Biochemist: The target is an ATPase from Paenibacillus, possibly one domain of it, and the binder is a 92-residue minibinder.
Target sequence: MTKQEIVNRLLSLPKEIAVAEESLLQASMQLVSAKEVLQQKEDDLLLGNKIDGKNAEIRAAQMRQNTVSEREILTDNELNLRNEAARLGKCRDELRALQAVSSLLKGDVA
Starting binder, the first baseline: MSEEEERKRQQRRQARRQFRRFVEHHGEEILSGDSDDPDGPDTPDEILERFEKIESDEDFLKFLQKLAKRTKDSVAKKSLEIIINVVKGLLQ

A model of the two together, with the target as the first chain:
């Protein structure tokens, strides 16, 4: 990577970080929504007497059977959030690395 | 190719899988509202038949938005909106 490439990357990274921060916020909001949807489904099932098994073990199985799609959406959003956080961390790590390289290059001017 | 293209491809597969499974498990809740569109799907199987013919993210978004608009079941509408938000991100 040349000095010019480092400069260009340092100039572009703040915008990329801002975009990644917005994507992380959106993923966080989607996760909250997915949790709320699952909770509402569980409440609707209980209040509608759809969970009527003889014991707690059977009732837990009924709940799992009736919330498969909502739990899949929740799990996907948990993974999406983790992926967005990792992407933002990668951008921030790159910025730190390039700043350190830039400091070393300044030190060589002596 | 790039990391961003792979990310979008994974999100596209995820959104389509979520929708297919949601129709398979809760297709009747998607159709809970008034059926005032004579050309709209009338059964969960019809939803799936139309969905499987949709190739573009733009057409998929339009299809999802039409379903969400007619859906009166709160959980189904909110689930569709989660999927809609993923598909909107693919079009950015």
């Amino acid at each position: 990577m040349t000095k010019q490439e480092i400069v260009n990357r340092l100039l572009s990274l703040p915008k990329e970080i801002a975009v990644a921060e917005e994507s992380l916020l959106q993923a966080s909001m989607q996760l909250v929504s997915a949790k709320e949807v699952l909770q509402q489904k569980e409440d609707d099932l209980l209040l509608g007497n759809k969970i009527d098994g003889k014991n707690a073990e059977i009732r837990a199985a009924q709940m799992r059977q009736n919330t498969v799609s909502e739990r899949e959406i929740l799990t996907d959003n948990e993974l999406n959030l983790r992926n967005e956080a990792a992407r933002l961390g990668k951008c921030r790590d790159e910025l730190r690395a390039l700043q350190a390289v830039s400091s070393l290059l300044k030190g060589d001017v002596a | 190719m790039s990391e961003e293209e792979e990310r979008k491809r994974q999100q596209r597969r995820q959104a389509r899988r979520q929708f297919r499974r949601f129709v398979e498990h809760h297709g009747e809740e998607i159709l809970s509202g008034d059926s005032d569109d004579p050309d709209g799907p009338d059964t969960p199987d019809e939803i799936l038949e139309r969905f499987e013919k949709i190739e573009s993210d733009e057409d998929f978004l339009k299809f999802l938005q039409k379903l969400a608009k007619r859906t009166k079941d709160s959980v189904a509408k909110k689930s569709l909106e989660i999927i809609i938000n993923v598909v909107k991100g693919l079009l950015q």
Every structure and every outcome discussed here is a computer prediction, not a laboratory measurement. Take Q18E/I82M first. Binder Q18, on helix 1, packs against target I73 and hydrogen-bonds to target D76. Binder I82, on helix 4, packs on target S33, A34 and I73, and its backbone hydrogen-bonds to target Q30. What happens?

Structural biologist: The variant is less likely to bind, by the model, so the baseline stays. E18 still lies against I73 and D76, but its negative charge now sits near D76's. M82 keeps the contacts of I82 and also reaches Q30, while binder N85 loses its hydrogen bond to Q30. Repulsion between E18 and D76 is a plausible reason, though the pair was tested together.

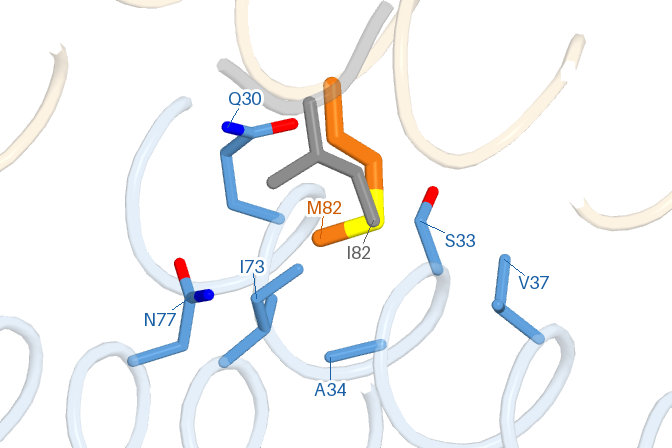
Close-up of I82M, with the old side chain gray, the new one orange, and target residues Q30, S33, A34, V37, I73 and N77 blue. The close-ups each come from a single predicted structure, whose polar contacts are dashed; the text goes by what most predictions agree on, which may be fewer bonds.

Biochemist: Next, E3Y/R7D/R21G/K78L. On helix 1, E3 pairs with target K90, R7 with target E84 and R21 with target E72, all as salt bridges. On helix 4, K78 packs on target V37 and hydrogen-bonds to target Q40.

Structural biologist: This one is computed to be far more unfavorable than the baseline, which is kept. The model settles on no reliable pose, so there are no new contacts to interpret. Three of the mutations remove a charge that had an opposite partner, and R7D puts a negative charge where E84 is already negative. That probably hurts, but the four effects can't be separated.

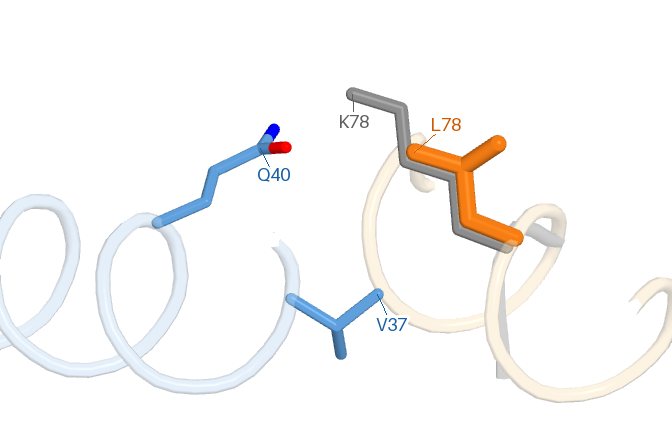
K78L laid onto the earlier design's pose, with target residues V37 and Q40.

Biochemist: E3D/V75Q looks gentler. E3 has its salt bridge with target K90, and V75, on helix 4, packs on target Q40 and K41.

Structural biologist: Even so, it is a much poorer predicted binder, and the baseline stands. D3 keeps the salt bridge and Q75 still packs on Q40 and K41. What disappears is next door: binder S74 and K78 both lose their hydrogen bonds to Q40. Perhaps a polar side chain at 75 disturbs its neighbors, but the contacts only partly explain so large a drop.

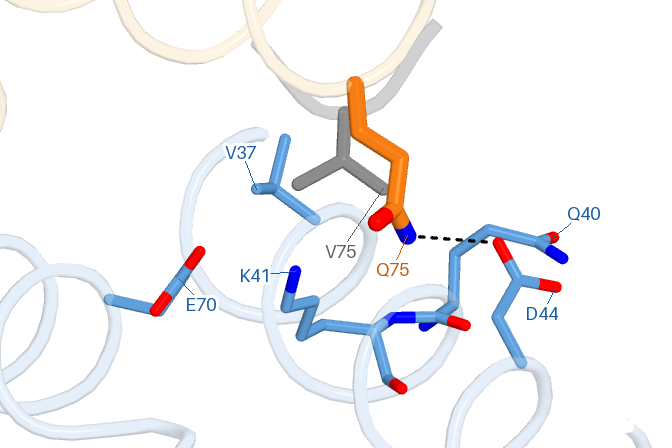
Close-up of V75Q, with target residues V37, Q40, K41, D44 and E70.

Biochemist: Now Q18K/I82V. Q18 touches target I73 and D76, as before, and I82 packs on target S33, A34 and I73. A lysine near D76 sounds attractive on charge alone.

Structural biologist: By the model, the variant is far less likely to bind, and the baseline is unchanged. No dependable pose emerges, so whether K18 ever meets D76 is unknown. Valine is smaller than isoleucine and may cover less of the greasy surface, but the result belongs to both mutations.

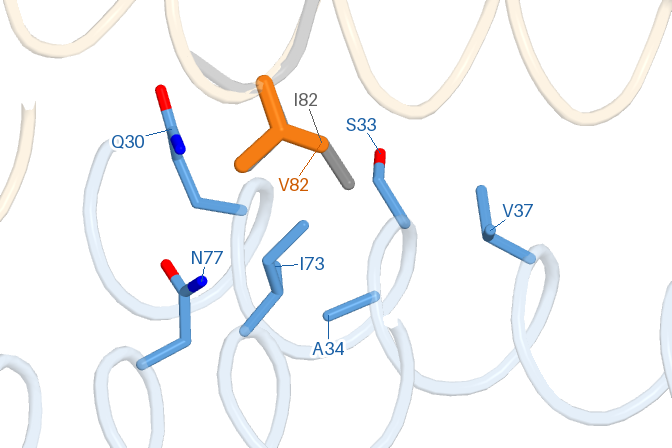
I82V laid onto the earlier design's pose, with target residues Q30, S33, A34, V37, I73 and N77.

Biochemist: What about Q18M/K78G? Q18 is the residue bonded to target D76, and K78 the one that packs on target V37 and bonds to target Q40.

Structural biologist: It is computed to be strongly unfavorable next to the baseline, which remains. Again the predicted pose is not trustworthy. Methionine could still lie against I73 but can't hydrogen-bond to D76 as glutamine does, and glycine has no side chain to offer V37 or Q40. Losing those polar contacts is the likely problem, with the blame undivided.

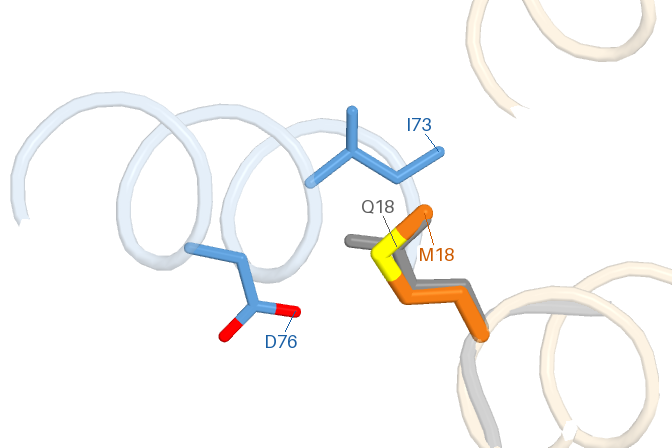
Q18M laid onto the earlier design's pose, with target residues I73 and D76.

Biochemist: H26N/G89K changes both helices. H26, on helix 1, hydrogen-bonds to target S69 and E70. G89, near the end of helix 4, has no steady contact with the target.

Structural biologist: The variant is a better predicted binder and becomes the new baseline. N26 hydrogen-bonds to target K41 and S69, and K89 gains a hydrogen bond to target S23. Binder E29 loses its salt bridge with K41. A fair inference is that both new side chains find polar partners that outweigh that loss, though the gain can't be assigned to either one.

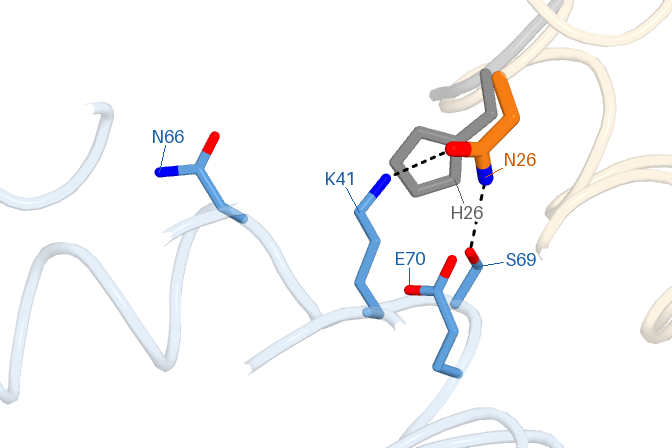
Close-up of H26N, with target residues K41, N66, S69 and E70.

Biochemist: From that baseline, I82M/K89P. I82 now packs on target V37 as well as S33, A34 and I73, and K89 has its new bond to target S23.

Structural biologist: The two designs come out about level, by the model, so the baseline is not replaced. M82 repeats every contact of I82, including the backbone hydrogen bond to Q30. P89 makes no steady contact, and N85 loses its hydrogen bond to Q30. Methionine is also large and greasy, which may be why it substitutes well; the lost polar contacts seem to cost little here.

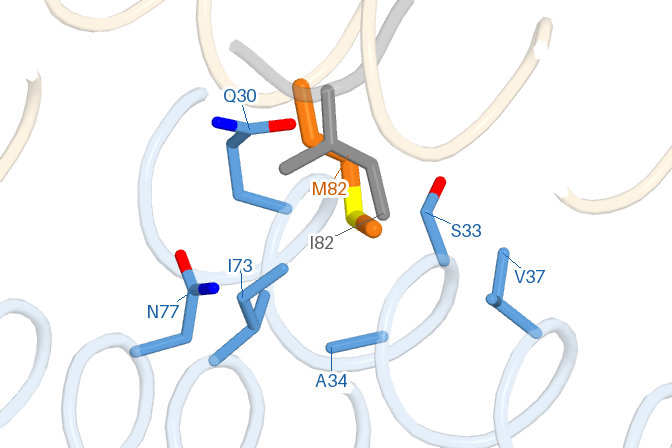
Close-up of I82M on the later baseline, with target residues Q30, S33, A34, V37, I73 and N77.

Biochemist: K78H/N85Y, then. K78 packs on target V37 and bonds to target Q40, and N85, also on helix 4, packs on target Q30 and hydrogen-bonds to it.

Structural biologist: That is a far poorer predicted binder, and the baseline holds. H78 still packs on V37 but drops the bond to Q40. Y85 spreads over target Q26 and Q30 without the hydrogen bond. More aromatic surface apparently doesn't repay the two lost polar contacts, though the pair leaves their shares unknown.

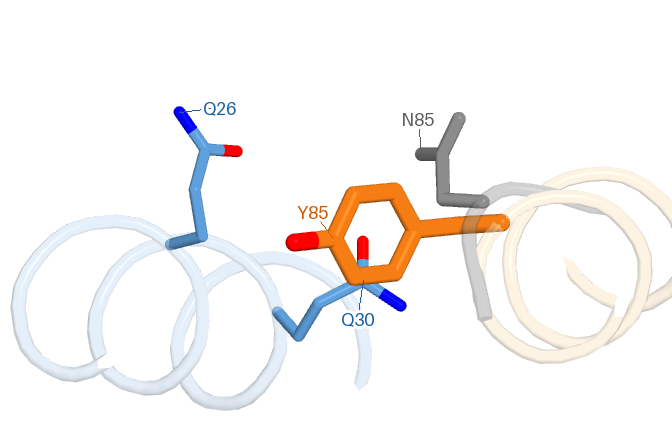
Close-up of N85Y, with target residues Q26 and Q30.

Biochemist: Consider E4Q/R21F, both on helix 1. E4 forms a salt bridge with target R87, and R21 one with target E72.

Structural biologist: The model makes it much less likely to bind, and the baseline stays. There is no reliable pose to read. Each mutation replaces a charged side chain with an uncharged one, so the likely cost is two salt bridges, in a proportion nobody can state.

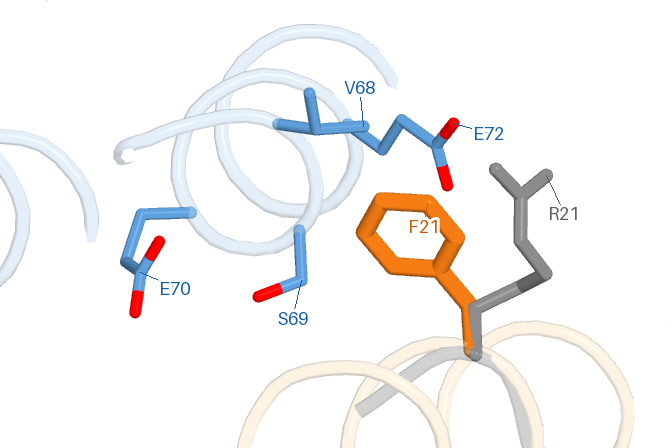
R21F laid onto the earlier design's pose, with target residues V68, S69, E70 and E72.

Biochemist: K78R/K89L keeps the positive charge at 78. There, K78 touches target V37 and Q40; K89 hydrogen-bonds to target S23.

Structural biologist: Keeping the charge doesn't rescue it: the variant is computed to be far more unfavorable, and the baseline is retained. R78 packs on V37 and forms a salt bridge with target E36, but the bond to Q40 is gone. L89 only grazes Q30, and N85 loses its bond to Q30. The new salt bridge evidently doesn't make up for the polar contacts lost around it.

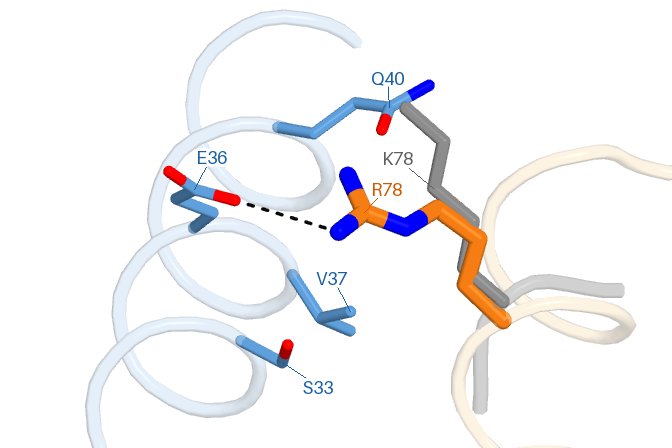
Close-up of K78R, with target residues S33, E36, V37 and Q40.

Biochemist: I30V/F63L sits away from all this. I30 is on helix 1 and F63 on helix 3, and neither has a steady contact with the target.

Structural biologist: It is more likely to bind, by the model, and is carried forward as the baseline. V30 and L63 don't touch the target either. Both mutations trade one greasy residue for a smaller one, so an effect within the binder itself is possible, but the contacts give no explanation.

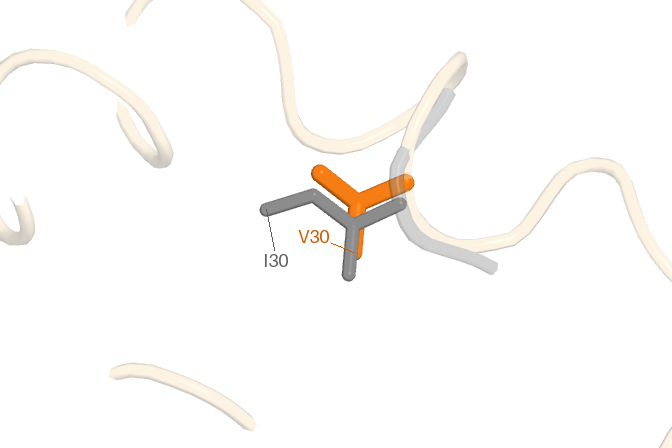
Close-up of I30V, with no target residue near enough to be drawn.

Biochemist: Next is R7K/R21K/K78P/S79R. R7 and R21 hold salt bridges with target E84 and E72, K78 touches target V37 and Q40, and S79, on helix 4, only brushes target V37, E70 and I73.

Structural biologist: A far poorer predicted binder, so the baseline is kept. The pose can't be relied on. Both lysines keep the positive charge, so charge loss is not the obvious culprit. Proline tends to break a helix, and K78P falls well inside helix 4, which makes it a reasonable suspect but not a proven one.

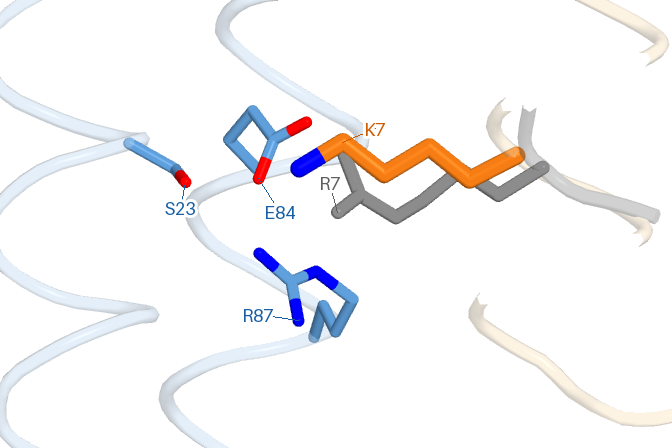
R7K laid onto the earlier design's pose, with target residues S23, E84 and R87.

Biochemist: Q11L/R50A/K62E/V86Q is another group of four. Q11, on helix 1, hydrogen-bonds to target N80. V86, on helix 4, barely meets target Q30. R50 on helix 2 and K62 on helix 3 have no steady target contact.

Structural biologist: The variant is computed to be more favorable and becomes the baseline. L11 merely brushes N80, its hydrogen bond gone, while Q86 lightly touches both Q30 and N80. A50 and E62 stay clear of the target. These contacts don't account for the gain, and it can't be credited to any one of the four.

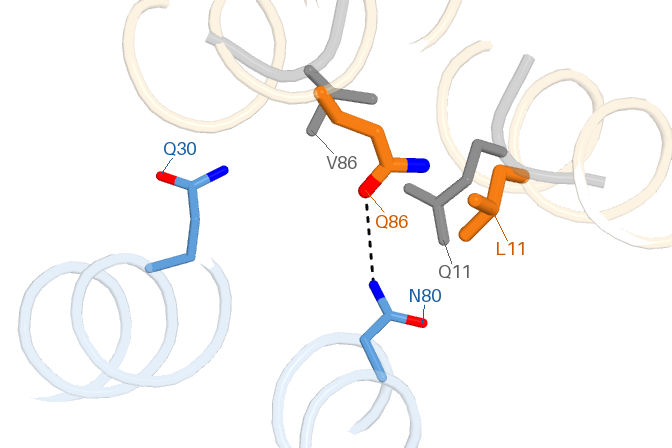
Close-up of V86Q and Q11L, with target residues Q30 and N80.

Biochemist: E29Y/K89I. E29, on helix 1, now lies only loosely near target K41, and K89 lightly touches target S23, Q26 and A27.

Structural biologist: The model rates it much less likely to bind, and the baseline stands. Y29 has no steady contact, I89 grazes only Q26, and K78 loses its hydrogen bond to Q40. Removing a negative charge near K41 may contribute, but the old contacts were slight, so the size of the drop is not really explained.

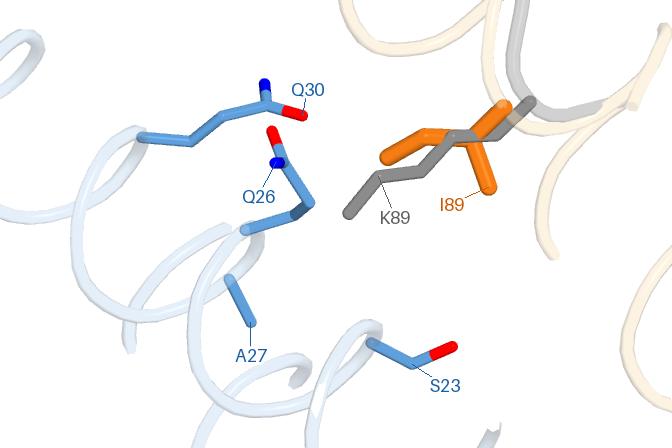
Close-up of K89I, with target residues S23, Q26, A27 and Q30.

Biochemist: R7L/Q18T: R7 forms its salt bridge with target E84 and packs on target R87, while Q18 packs on target I73 and bonds to target D76.

Structural biologist: It is a far poorer predicted binder, leaving the baseline in place. T18 keeps both the packing and the hydrogen bond. L7 only skims R87, and the salt bridge with E84 is lost. That lost charge pair is the clearest suspect, though threonine isn't cleared by its contacts alone.

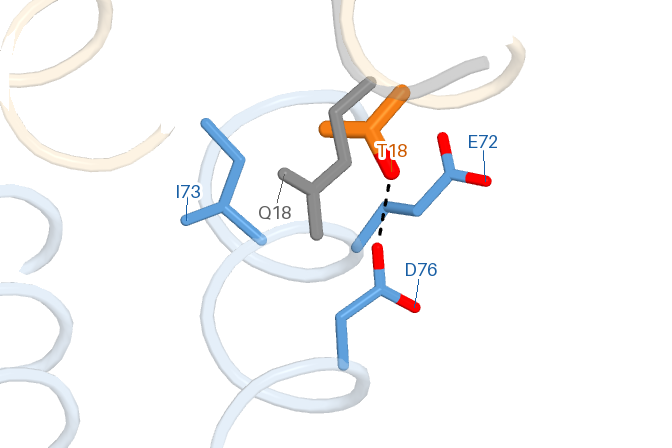
Close-up of Q18T, with target residues E72, I73 and D76.

Biochemist: And Q14Y/Q18K/R21Y/K89Y? Q14, on helix 1, packs on target D76 and hydrogen-bonds to target N80. Q18 touches target I73 and D76, R21 packs on target E72, and K89 has its light contacts.

Structural biologist: This is computed to be far more unfavorable, and the baseline remains. No trustworthy pose appears. R21Y takes a positive charge away from acidic E72, one likely cost among four mutations that can't be told apart.

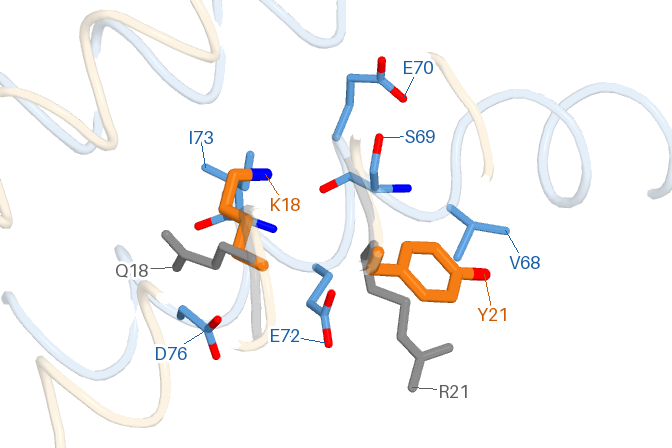
R21Y and Q18K laid onto the earlier design's pose, with target residues V68, S69, E70, E72, I73 and D76.

Biochemist: So which design finishes as the best?

Structural biologist: The one carrying H26N/G89K, I30V/F63L and Q11L/R50A/K62E/V86Q. It is a far better predicted binder than the starting design, and its modelled interface is confident.
Final binder: MSEEEERKRQLRRQARRQFRRFVEHNGEEVLSGDSDDPDGPDTPDEILEAFEKIESDEDFLELLQKLAKRTKDSVAKKSLEIIINQVKKLLQ

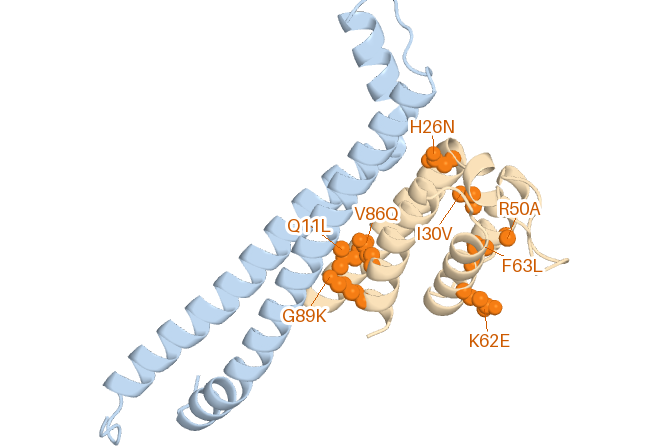
The whole final complex, target pale blue and binder pale orange, with the side chains that differ from the start as orange spheres.

Biochemist: What, then, does this target want from a binder?

Structural biologist: The predictions favor two helices with different jobs. Helix 1 faces the target's acidic stretch, E72, D76 and E84, and wants positive side chains at R7, R17 and R21. Every variant that changes R7 or R21 does much worse, even with lysine, but always alongside other mutations. Between them, Q14 and Q18 suit uncharged polar side chains that can hydrogen-bond near D76 and N80. Changes at 18 to E, K, M or T all lose ground, again in company. N26 fits beside K41 and S69.

Helix 4 wants a large greasy residue at 82, against S33, A34, V37 and I73. Methionine holds those contacts; valine appears only in a failed pair. K78 looks hard to replace: L, G, H, R and P all come with large predicted losses, none tested alone. V75 and N85 are also best left as they are, on the limited evidence of one joint variant each. Position 89 is looser, since proline there, paired with I82M, costs nothing clear, yet greasy or aromatic choices appear only in poor variants.

The things to avoid are negative charge facing D76 or E84, and loss of the polar contacts to Q40. Residues away from the interface deserve attention too, because I30V/F63L helps the prediction without touching the target.